Biochemist: The target is a CDI immunity protein domain-containing protein, with this sequence: MTNNIQWLKKIEKKLIENDGGDLYSLLEIMYKEQKMNFLQFLYDASKGIGCSPSEGCGYALDQDRDNPEEFDEVSFMFGDYESSTISPPKFVELMQIISNSYIEAHPKDKDSIEFYMNKLRERYSK

The starting minibinder is: GKPEWLREILAAAAGASRMTLDELLRAAERAREVFREHEDEDPDEFGVAYRRIIFRYLRRRREQ

Predicted starting complex, target first:
Amino acid sequence: MTNNIQWLKKIEKKLIENDGGDLYSLLEIMYKEQKMNFLQFLYDASKGIGCSPSEGCGYALDQDRDNPEEFDEVSFMFGDYESSTISPPKFVELMQIISNSYIEAHPKDKDSIEFYMNKLRERYSK
Amino acid sequence: GKPEWLREILAAAAGASRMTLDELLRAAERAREVFREHEDEDPDEFGVAYRRIIFRYLRRRREQ
């Protein structure tokens, strides 16, 4: 499996223009730190679990909250401050955009990505 | 059993909803230290506990 990030870079502008700048930055940092595994990233997200690739870089989903039922924002952190938040439906929209690009570059993972995206939509579409 | 540093962070995460802002600040600072000291070990339950502490602190601080 290649660690080529061109599949992500080509949608950078689209993500930024749709409130996905912090999500793009998180994935870019994961790649630069040699921690990029999009299939695992999406699988964890489908279970409501975020990630923290470094001490000052991460994002949180509902299972990272002490009360998941009150989850109303996907939150990102870069450095010592909360960077931004996006709504769960917006997060699902952005993850679909990213997944489409990933599938194009990794067609063997299509079925797994589609399955995890269906689970993610079920989790956050209300 | 579990290492003492992990038990400490798990306990802090379990109690984070009952902490004052000052207590959350100290817990977040401690959690960042533990992350740095044990970065290569990274058990899954640490990650969830870490994010609970950090993001609860950040949200509470934003709301002040």

Structural biologist: Every structure and binding effect here is a model prediction, so experiments might show something different.

Biochemist: Take arginine 61 to leucine. This arginine, on the binder's third helix, hydrogen-bonds to the backbone of target Asp80. Should the edit go into affinity maturation?

Structural biologist: No, it is predicted to undermine binding severely, leaving no reliable pose. Leucine offers neither a side-chain hydrogen bond nor a positive charge, which may matter beside the target's acidic Asp80 and Glu82.

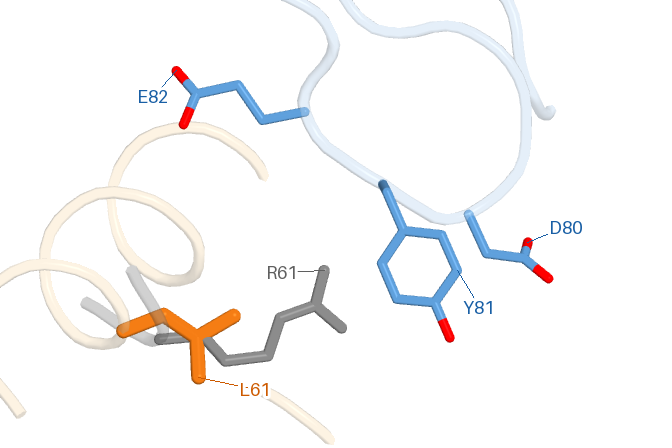
Arginine 61 to leucine, overlaid on the starting pose near Asp80, Tyr81 and Glu82, with the old side chain gray, the new one orange and target residues blue. Only one of the repeated predictions is pictured each time, with dashes for its possible hydrogen bonds; only those that persist from model to model count as bonds in the text.

Biochemist: Glutamate 29, on the binder's second helix, has no steady contact with the target. How would glutamate 29 to arginine change engagement?

Structural biologist: Predicted engagement is about the same, so the edit isn't kept. The arginine finds no partner either. Elsewhere, binder Arg59 gains a salt bridge to target Asp72, and binder Arg61 loses its bond to Asp80, so that bond alone seems dispensable.

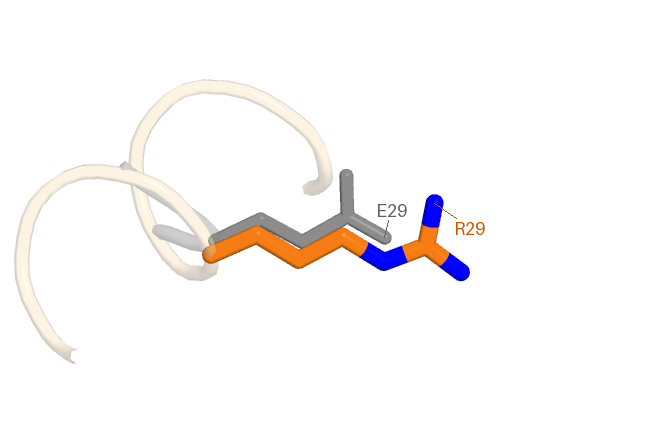
Glutamate 29 to arginine, with no target residue close enough to draw.

Biochemist: Imagine a variant differing only by phenylalanine 55 to arginine. The ring, on the third helix, rests against target Tyr59, Ala60, Ser75, Phe76 and Met77. How would affinity compare?

Structural biologist: Predicted affinity is much lower, with no convincing placement. That largely nonpolar patch probably suits a broad ring and makes a charge costly to bury.

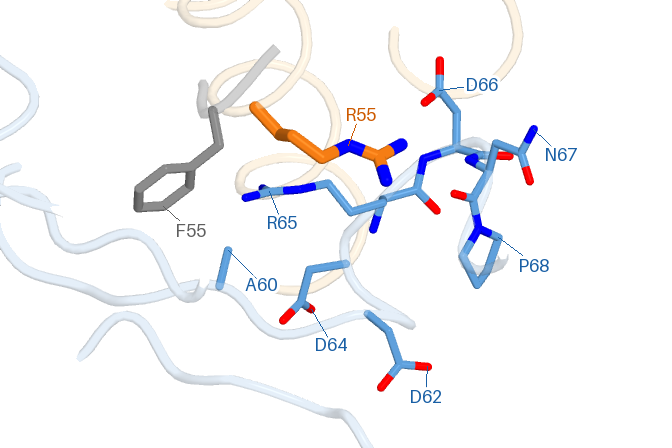
Phenylalanine 55 to arginine, overlaid on the starting pose near target Ala60, Asp62, Asp64 and Arg65.

Biochemist: Binder Arg52 lies against target Asp64 and Arg65 and hydrogen-bonds to the latter's backbone. Is arginine 52 to glutamine beneficial, detrimental or neutral?

Structural biologist: Strongly detrimental in the prediction, and the complex becomes uncertain. Glutamine can hydrogen-bond, but it is shorter and uncharged, perhaps a poor match for this aspartate-rich stretch.

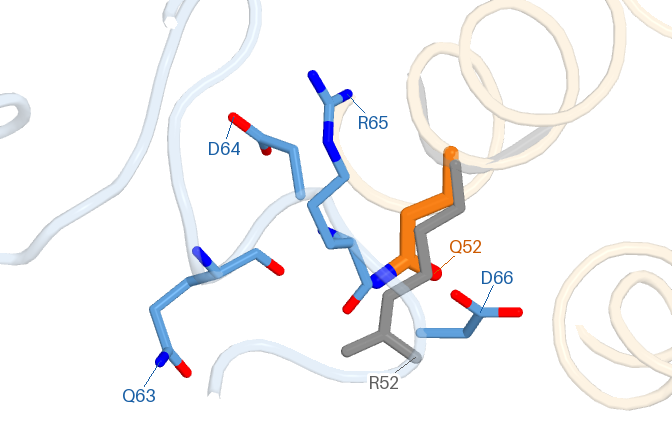
Arginine 52 to glutamine, overlaid on the starting pose beside target Gln63, Asp64, Arg65 and Asp66.

Biochemist: Now serine 17 to lysine with valine 48 to isoleucine. The serine, on the first helix, grazes target Asp66; the valine, on the third, brushes target Ile49, Gln63 and Asp64. Does the pair damage binding?

Structural biologist: It does; predicted binding suffers badly, and no dependable pose emerges. Such faint contacts don't explain the loss, and neither edit can be singled out.

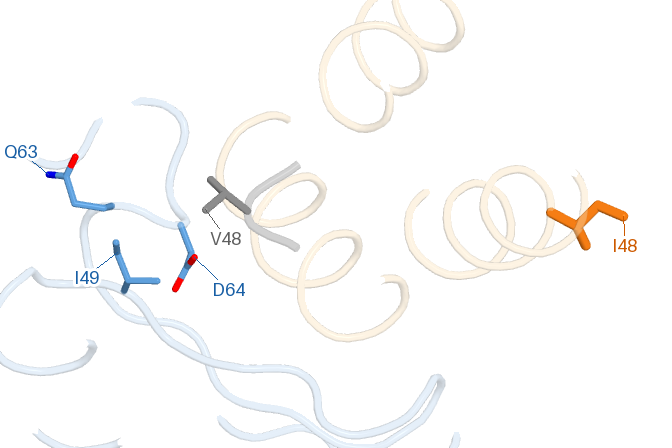
Valine 48 to isoleucine, overlaid on the starting pose near target Ile49, Gln63 and Asp64.

Biochemist: Consider arginine 51 to isoleucine with arginine 56 to tyrosine. Arg51 lies against target Gly50 and Cys51, hydrogen-bonds to Ser52 and the Gly50 backbone, and salt-bridges to Asp64. Arg56 pairs with target Asp66. Is this variant predicted to bind better?

Structural biologist: No, far worse, without a credible docking position. Removing two partners for the target's aspartates is a plausible cause, though their shares can't be separated.

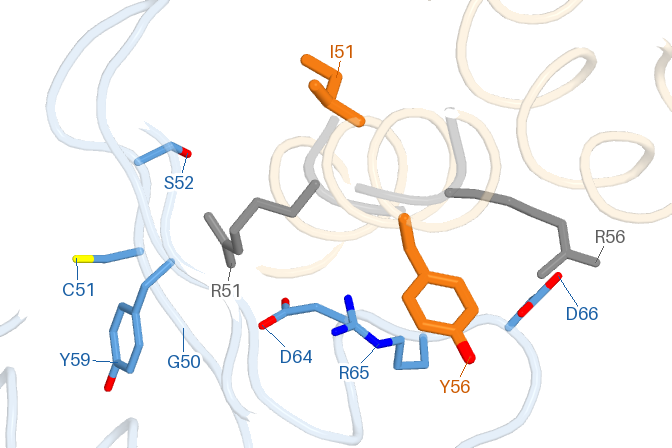
Arginine 51 to isoleucine and arginine 56 to tyrosine, overlaid on the starting pose near target Gly50, Ser52, Asp64 and Asp66.

Biochemist: Back at the binder residue that bonds to target Asp80, should arginine 61 to glutamate go into affinity maturation?

Structural biologist: No, it appears to weaken predicted binding drastically, and the pose is unresolved. A negative charge near Asp80 and Glu82 is likely repelled. Like leucine, glutamate also removes the positive charge.

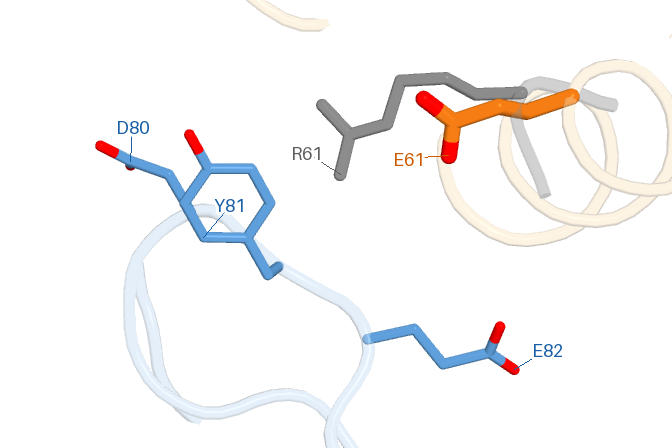
Arginine 61 to glutamate, overlaid on the starting pose near target Asp80, Tyr81 and Glu82.

Biochemist: Binder Tyr50 rests on target Ser52 and hydrogen-bonds to the backbone of Glu55. What would tyrosine 50 to phenylalanine do to engagement?

Structural biologist: It weakens modelled engagement sharply, leaving no trustworthy arrangement. Only the hydroxyl is removed, which suggests that its hydrogen bond helps anchor the binder on this loop.

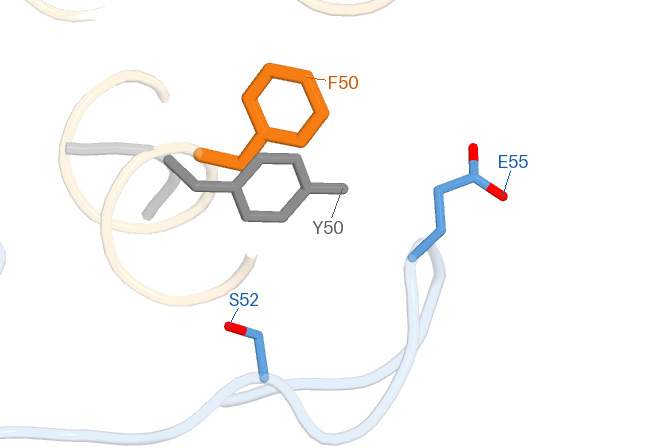
Tyrosine 50 to phenylalanine, overlaid on the starting pose beside target Ser52 and Glu55.

Biochemist: Suppose we combine arginine 61 to leucine with arginine 62 to isoleucine. Arg61 bonds to target Asp80, and Arg62 salt-bridges to target Glu73 and Glu82. How would affinity compare with the working design?

Structural biologist: Expected affinity is far lower, with the binder's placement unclear. The leucine edit does that alone, so this says little about the isoleucine, although it cannot form those salt bridges.

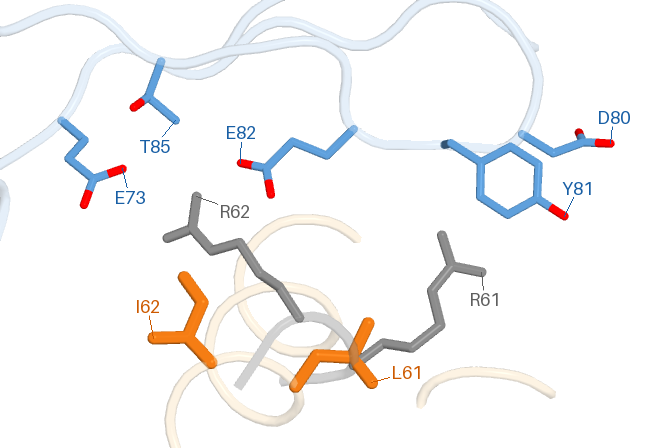
Arginine 61 to leucine and arginine 62 to isoleucine, overlaid on the starting pose near target Glu73, Asp80 and Glu82.

Biochemist: Binder Leu58 nestles against target Met77, Tyr81 and Glu82. Which label fits leucine 58 to lysine: beneficial, detrimental or neutral?

Structural biologist: Detrimental, by a wide predicted margin. The lysine lies against Tyr81 and hydrogen-bonds to its backbone and to target Ser83. Binder Arg32 and Ile54 also reach Tyr81, and binder Ser17 bonds to target Asp66. But position 58 leaves Met77, Arg61 loses Asp80, and Arg62 loses Glu82. The new contacts apparently can't repay the lost nonpolar packing and polar links.

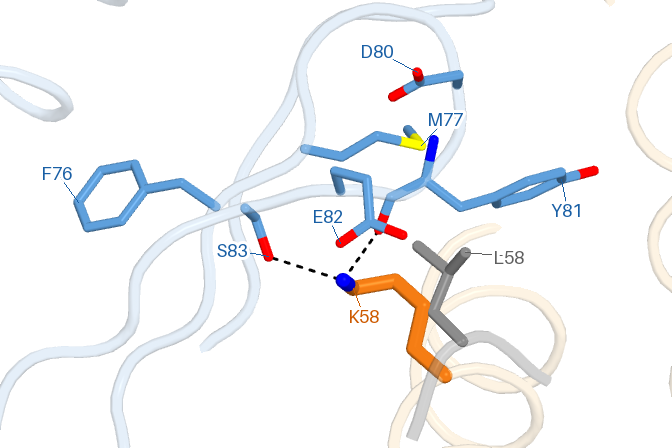
Leucine 58 to lysine among target Met77, Tyr81, Glu82 and Ser83.

Biochemist: Does arginine 52 to aspartate, where the binder meets target Asp64 and Arg65, damage binding?

Structural biologist: It does, heavily, in the prediction, and no firm pose remains. Aspartate brings a negative charge toward Asp64 and Asp66. Since neutral glutamine also fares badly, arginine's reach or positive charge seems to matter beyond avoiding repulsion.

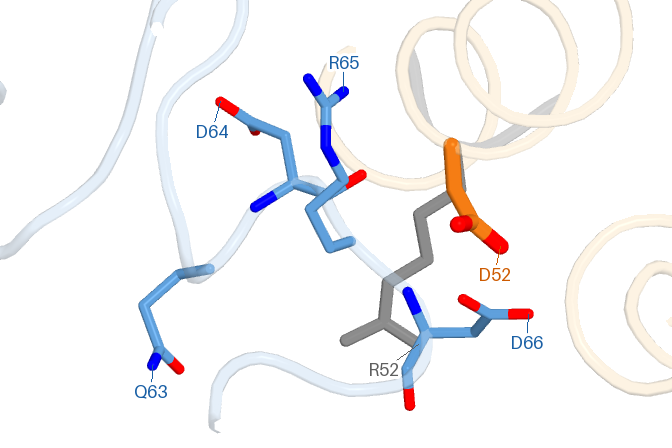
Arginine 52 to aspartate, overlaid on the starting pose beside target Gln63, Asp64, Arg65 and Asp66.

Biochemist: Arginine 62 to tyrosine replaces the binder's partner for target Glu73 and Glu82. Is that the better predicted binder?

Structural biologist: No, it is predicted to be much worse and isn't reliably docked. A neutral ring cannot balance the glutamates, and this single edit suggests that Arg62 matters in its own right.

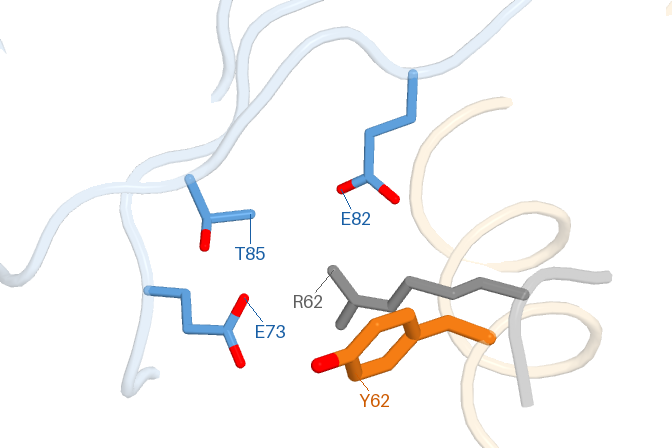
Arginine 62 to tyrosine, overlaid on the starting pose near target Glu73, Glu82 and Thr85.

Biochemist: What about glycine 47 to aspartate with phenylalanine 55 to isoleucine? The glycine just skims target Ser52, while the ring covers the patch around target Tyr59, Phe76 and Met77. Should these go into affinity maturation?

Structural biologist: No, together they seem to cut predicted binding steeply, with no clear pose. Isoleucine may underfill the ring's space, or aspartate may crowd the Ser52 loop; either could be responsible.

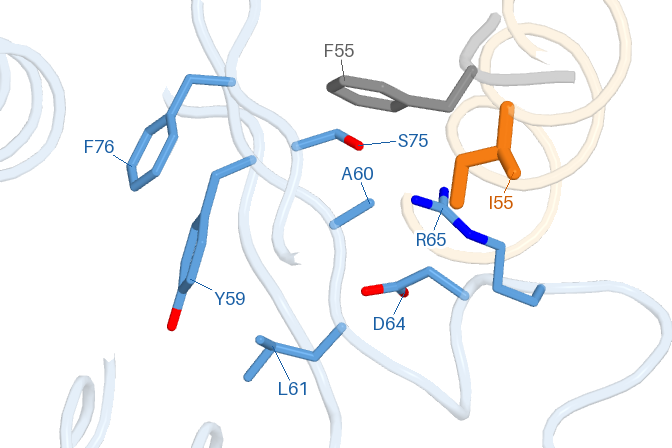
Phenylalanine 55 to isoleucine, overlaid on the starting pose near target Tyr59, Ala60, Ser75 and Phe76.

Biochemist: How would arginine 61 to tyrosine, replacing the side chain that bonds to target Asp80, alter engagement?

Structural biologist: Computed engagement weakens greatly, and the pose is again doubtful. Tyrosine can donate a hydrogen bond, yet fares like leucine and glutamate. All lack a long, positive side chain, which this acidic edge probably prefers.

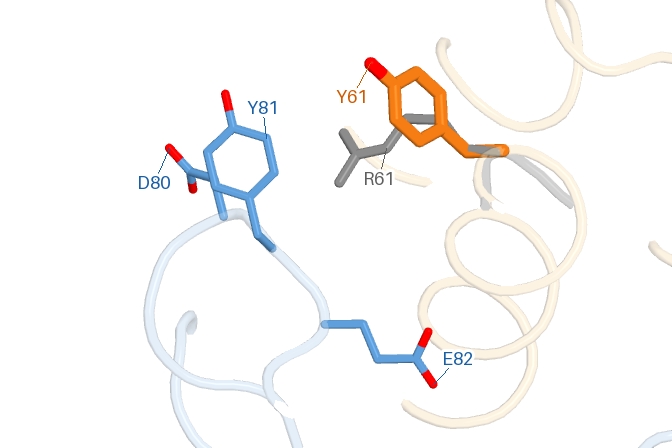
Arginine 61 to tyrosine, overlaid on the starting pose near target Asp80, Tyr81 and Glu82.

Biochemist: Picture arginine 51 to leucine with arginine 59 to lysine. Arg51 links target Gly50, Cys51, Ser52 and Asp64. Arg59 salt-bridges to target Glu73 and hydrogen-bonds to Ser75, though it sits near the like-charged Arg65. How would affinity compare?

Structural biologist: It is predicted to be far lower, with no settled complex. Lysine keeps the charge, whereas leucine cannot make Arg51's polar links. I suspect position 51, but it never changes alone.

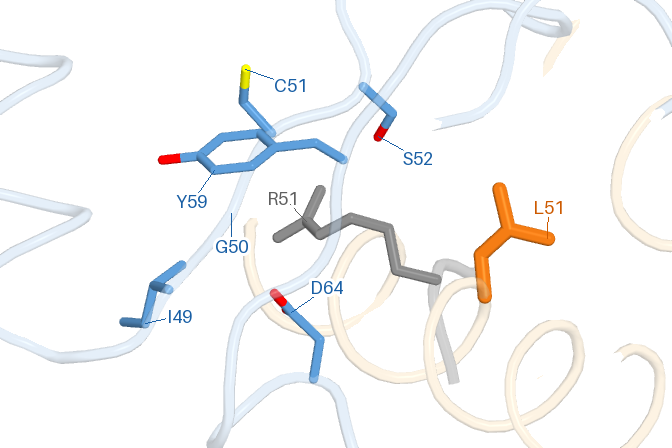
Arginine 51 to leucine, overlaid on the starting pose near target Gly50, Cys51, Ser52 and Asp64.

Biochemist: Take valine 48 to leucine with isoleucine 54 to methionine. The valine lightly meets target Ile49, Gln63 and Asp64, and the isoleucine rests on target Met77. Beneficial, detrimental or neutral?

Structural biologist: Beneficial, as predicted, and both edits enter the working design. Leu48 now packs against Asp64, Met54 keeps the Met77 contact, and binder Arg59 gains a salt bridge to target Asp72. Longer side chains without a branch next to the backbone may fit better and favor the helix, but the credit belongs to the pair.

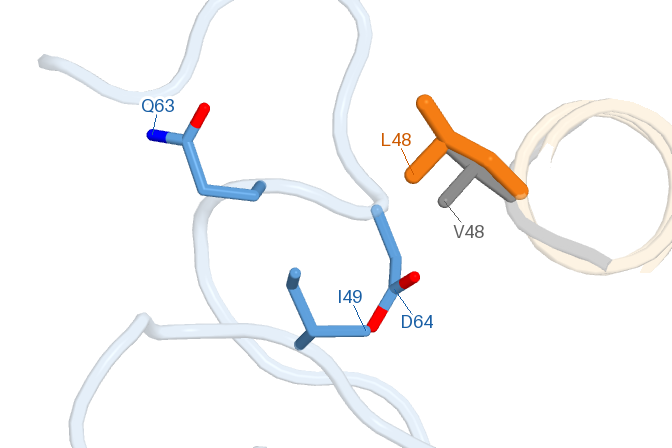
Valine 48 to leucine near target Ile49, Gln63 and Asp64.

Biochemist: Arg26, on the binder's second helix, makes no lasting target contact. Does arginine 26 to alanine damage binding relative to the new working design?

Structural biologist: It doesn't; predicted binding improves, and the edit is kept. The alanine has no steady contact either, but binder Leu25 and Ala28 now meet target Tyr81, and binder Leu58 reaches target Ser83. Binder Arg32 gives up its salt bridge to target Asp80. The effect looks indirect, perhaps letting the helix settle toward Tyr81.

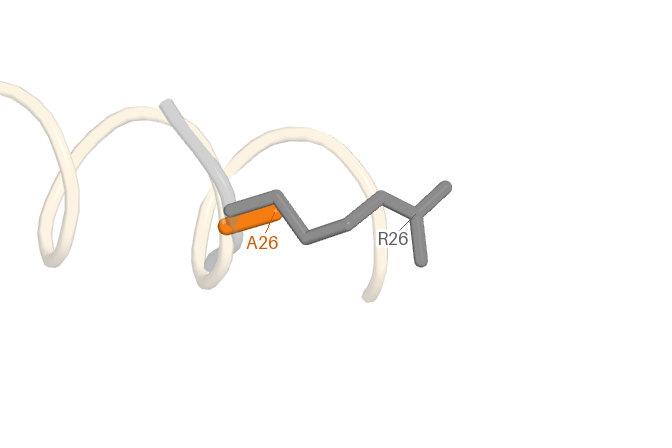
Arginine 26 to alanine, with no target residue near enough to show.

Biochemist: Glu33, on the same helix, also lacks a steady target contact. Is the glutamate 33 to alanine variant predicted to bind better?

Structural biologist: No, it is predicted to be comparable, and the working design stays. Alanine engages nothing on the target either, consistent with a position outside the interface.

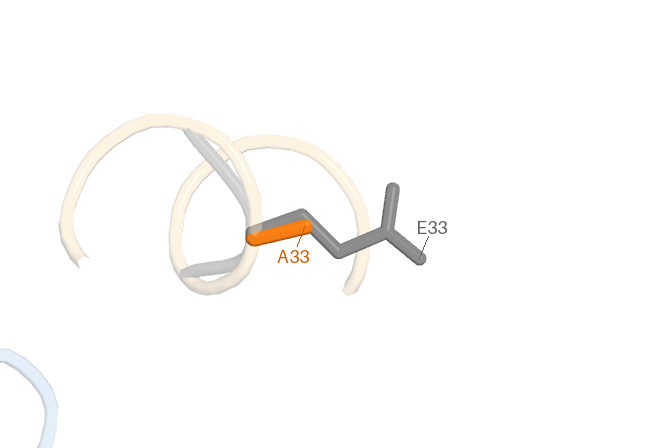
Glutamate 33 to alanine, with no target residue within drawing range.

Biochemist: Which design comes out best overall?

Structural biologist: The one carrying arginine 26 to alanine, valine 48 to leucine and isoleucine 54 to methionine. It is predicted to bind better than the start, with a confidently modelled interface. Its sequence is: GKPEWLREILAAAAGASRMTLDELLAAAERAREVFREHEDEDPDEFGLAYRRIMFRYLRRRREQ

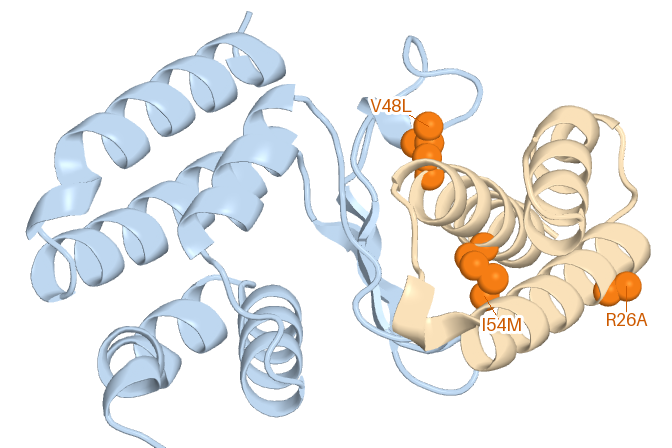
The final complex, with the target pale blue, the binder pale orange and the side chains that differ from the start as orange spheres.

Biochemist: What does this target want from a binder?

Structural biologist: The predictions favor a third helix with a nonpolar center and positive flanks. At the center, binder Phe55 covers the patch around target Tyr59 and Phe76, while Met54 and Leu58 meet target Met77 and Tyr81. Binder Tyr50 supplies a hydroxyl for the target's Glu55 backbone, and Leu48 rests on target Asp64.

On the flanks, they favor arginine at binder positions 52, 61 and 62, where every single replacement costs much predicted binding. Arginines 51, 56 and 59 pair with target Asp64, Asp66 and Asp72/Glu73 respectively, though they change only in paired edits. On the second helix, Arg32, Phe35 and Arg36, all untested, hold target Glu55, while Leu25 and Ala28 meet target Tyr81 when position 26 is alanine.

The predictions argue against putting a charge at 55 or 58, dropping the Tyr50 hydroxyl, or trading the third helix's interface arginines for neutral or acidic residues.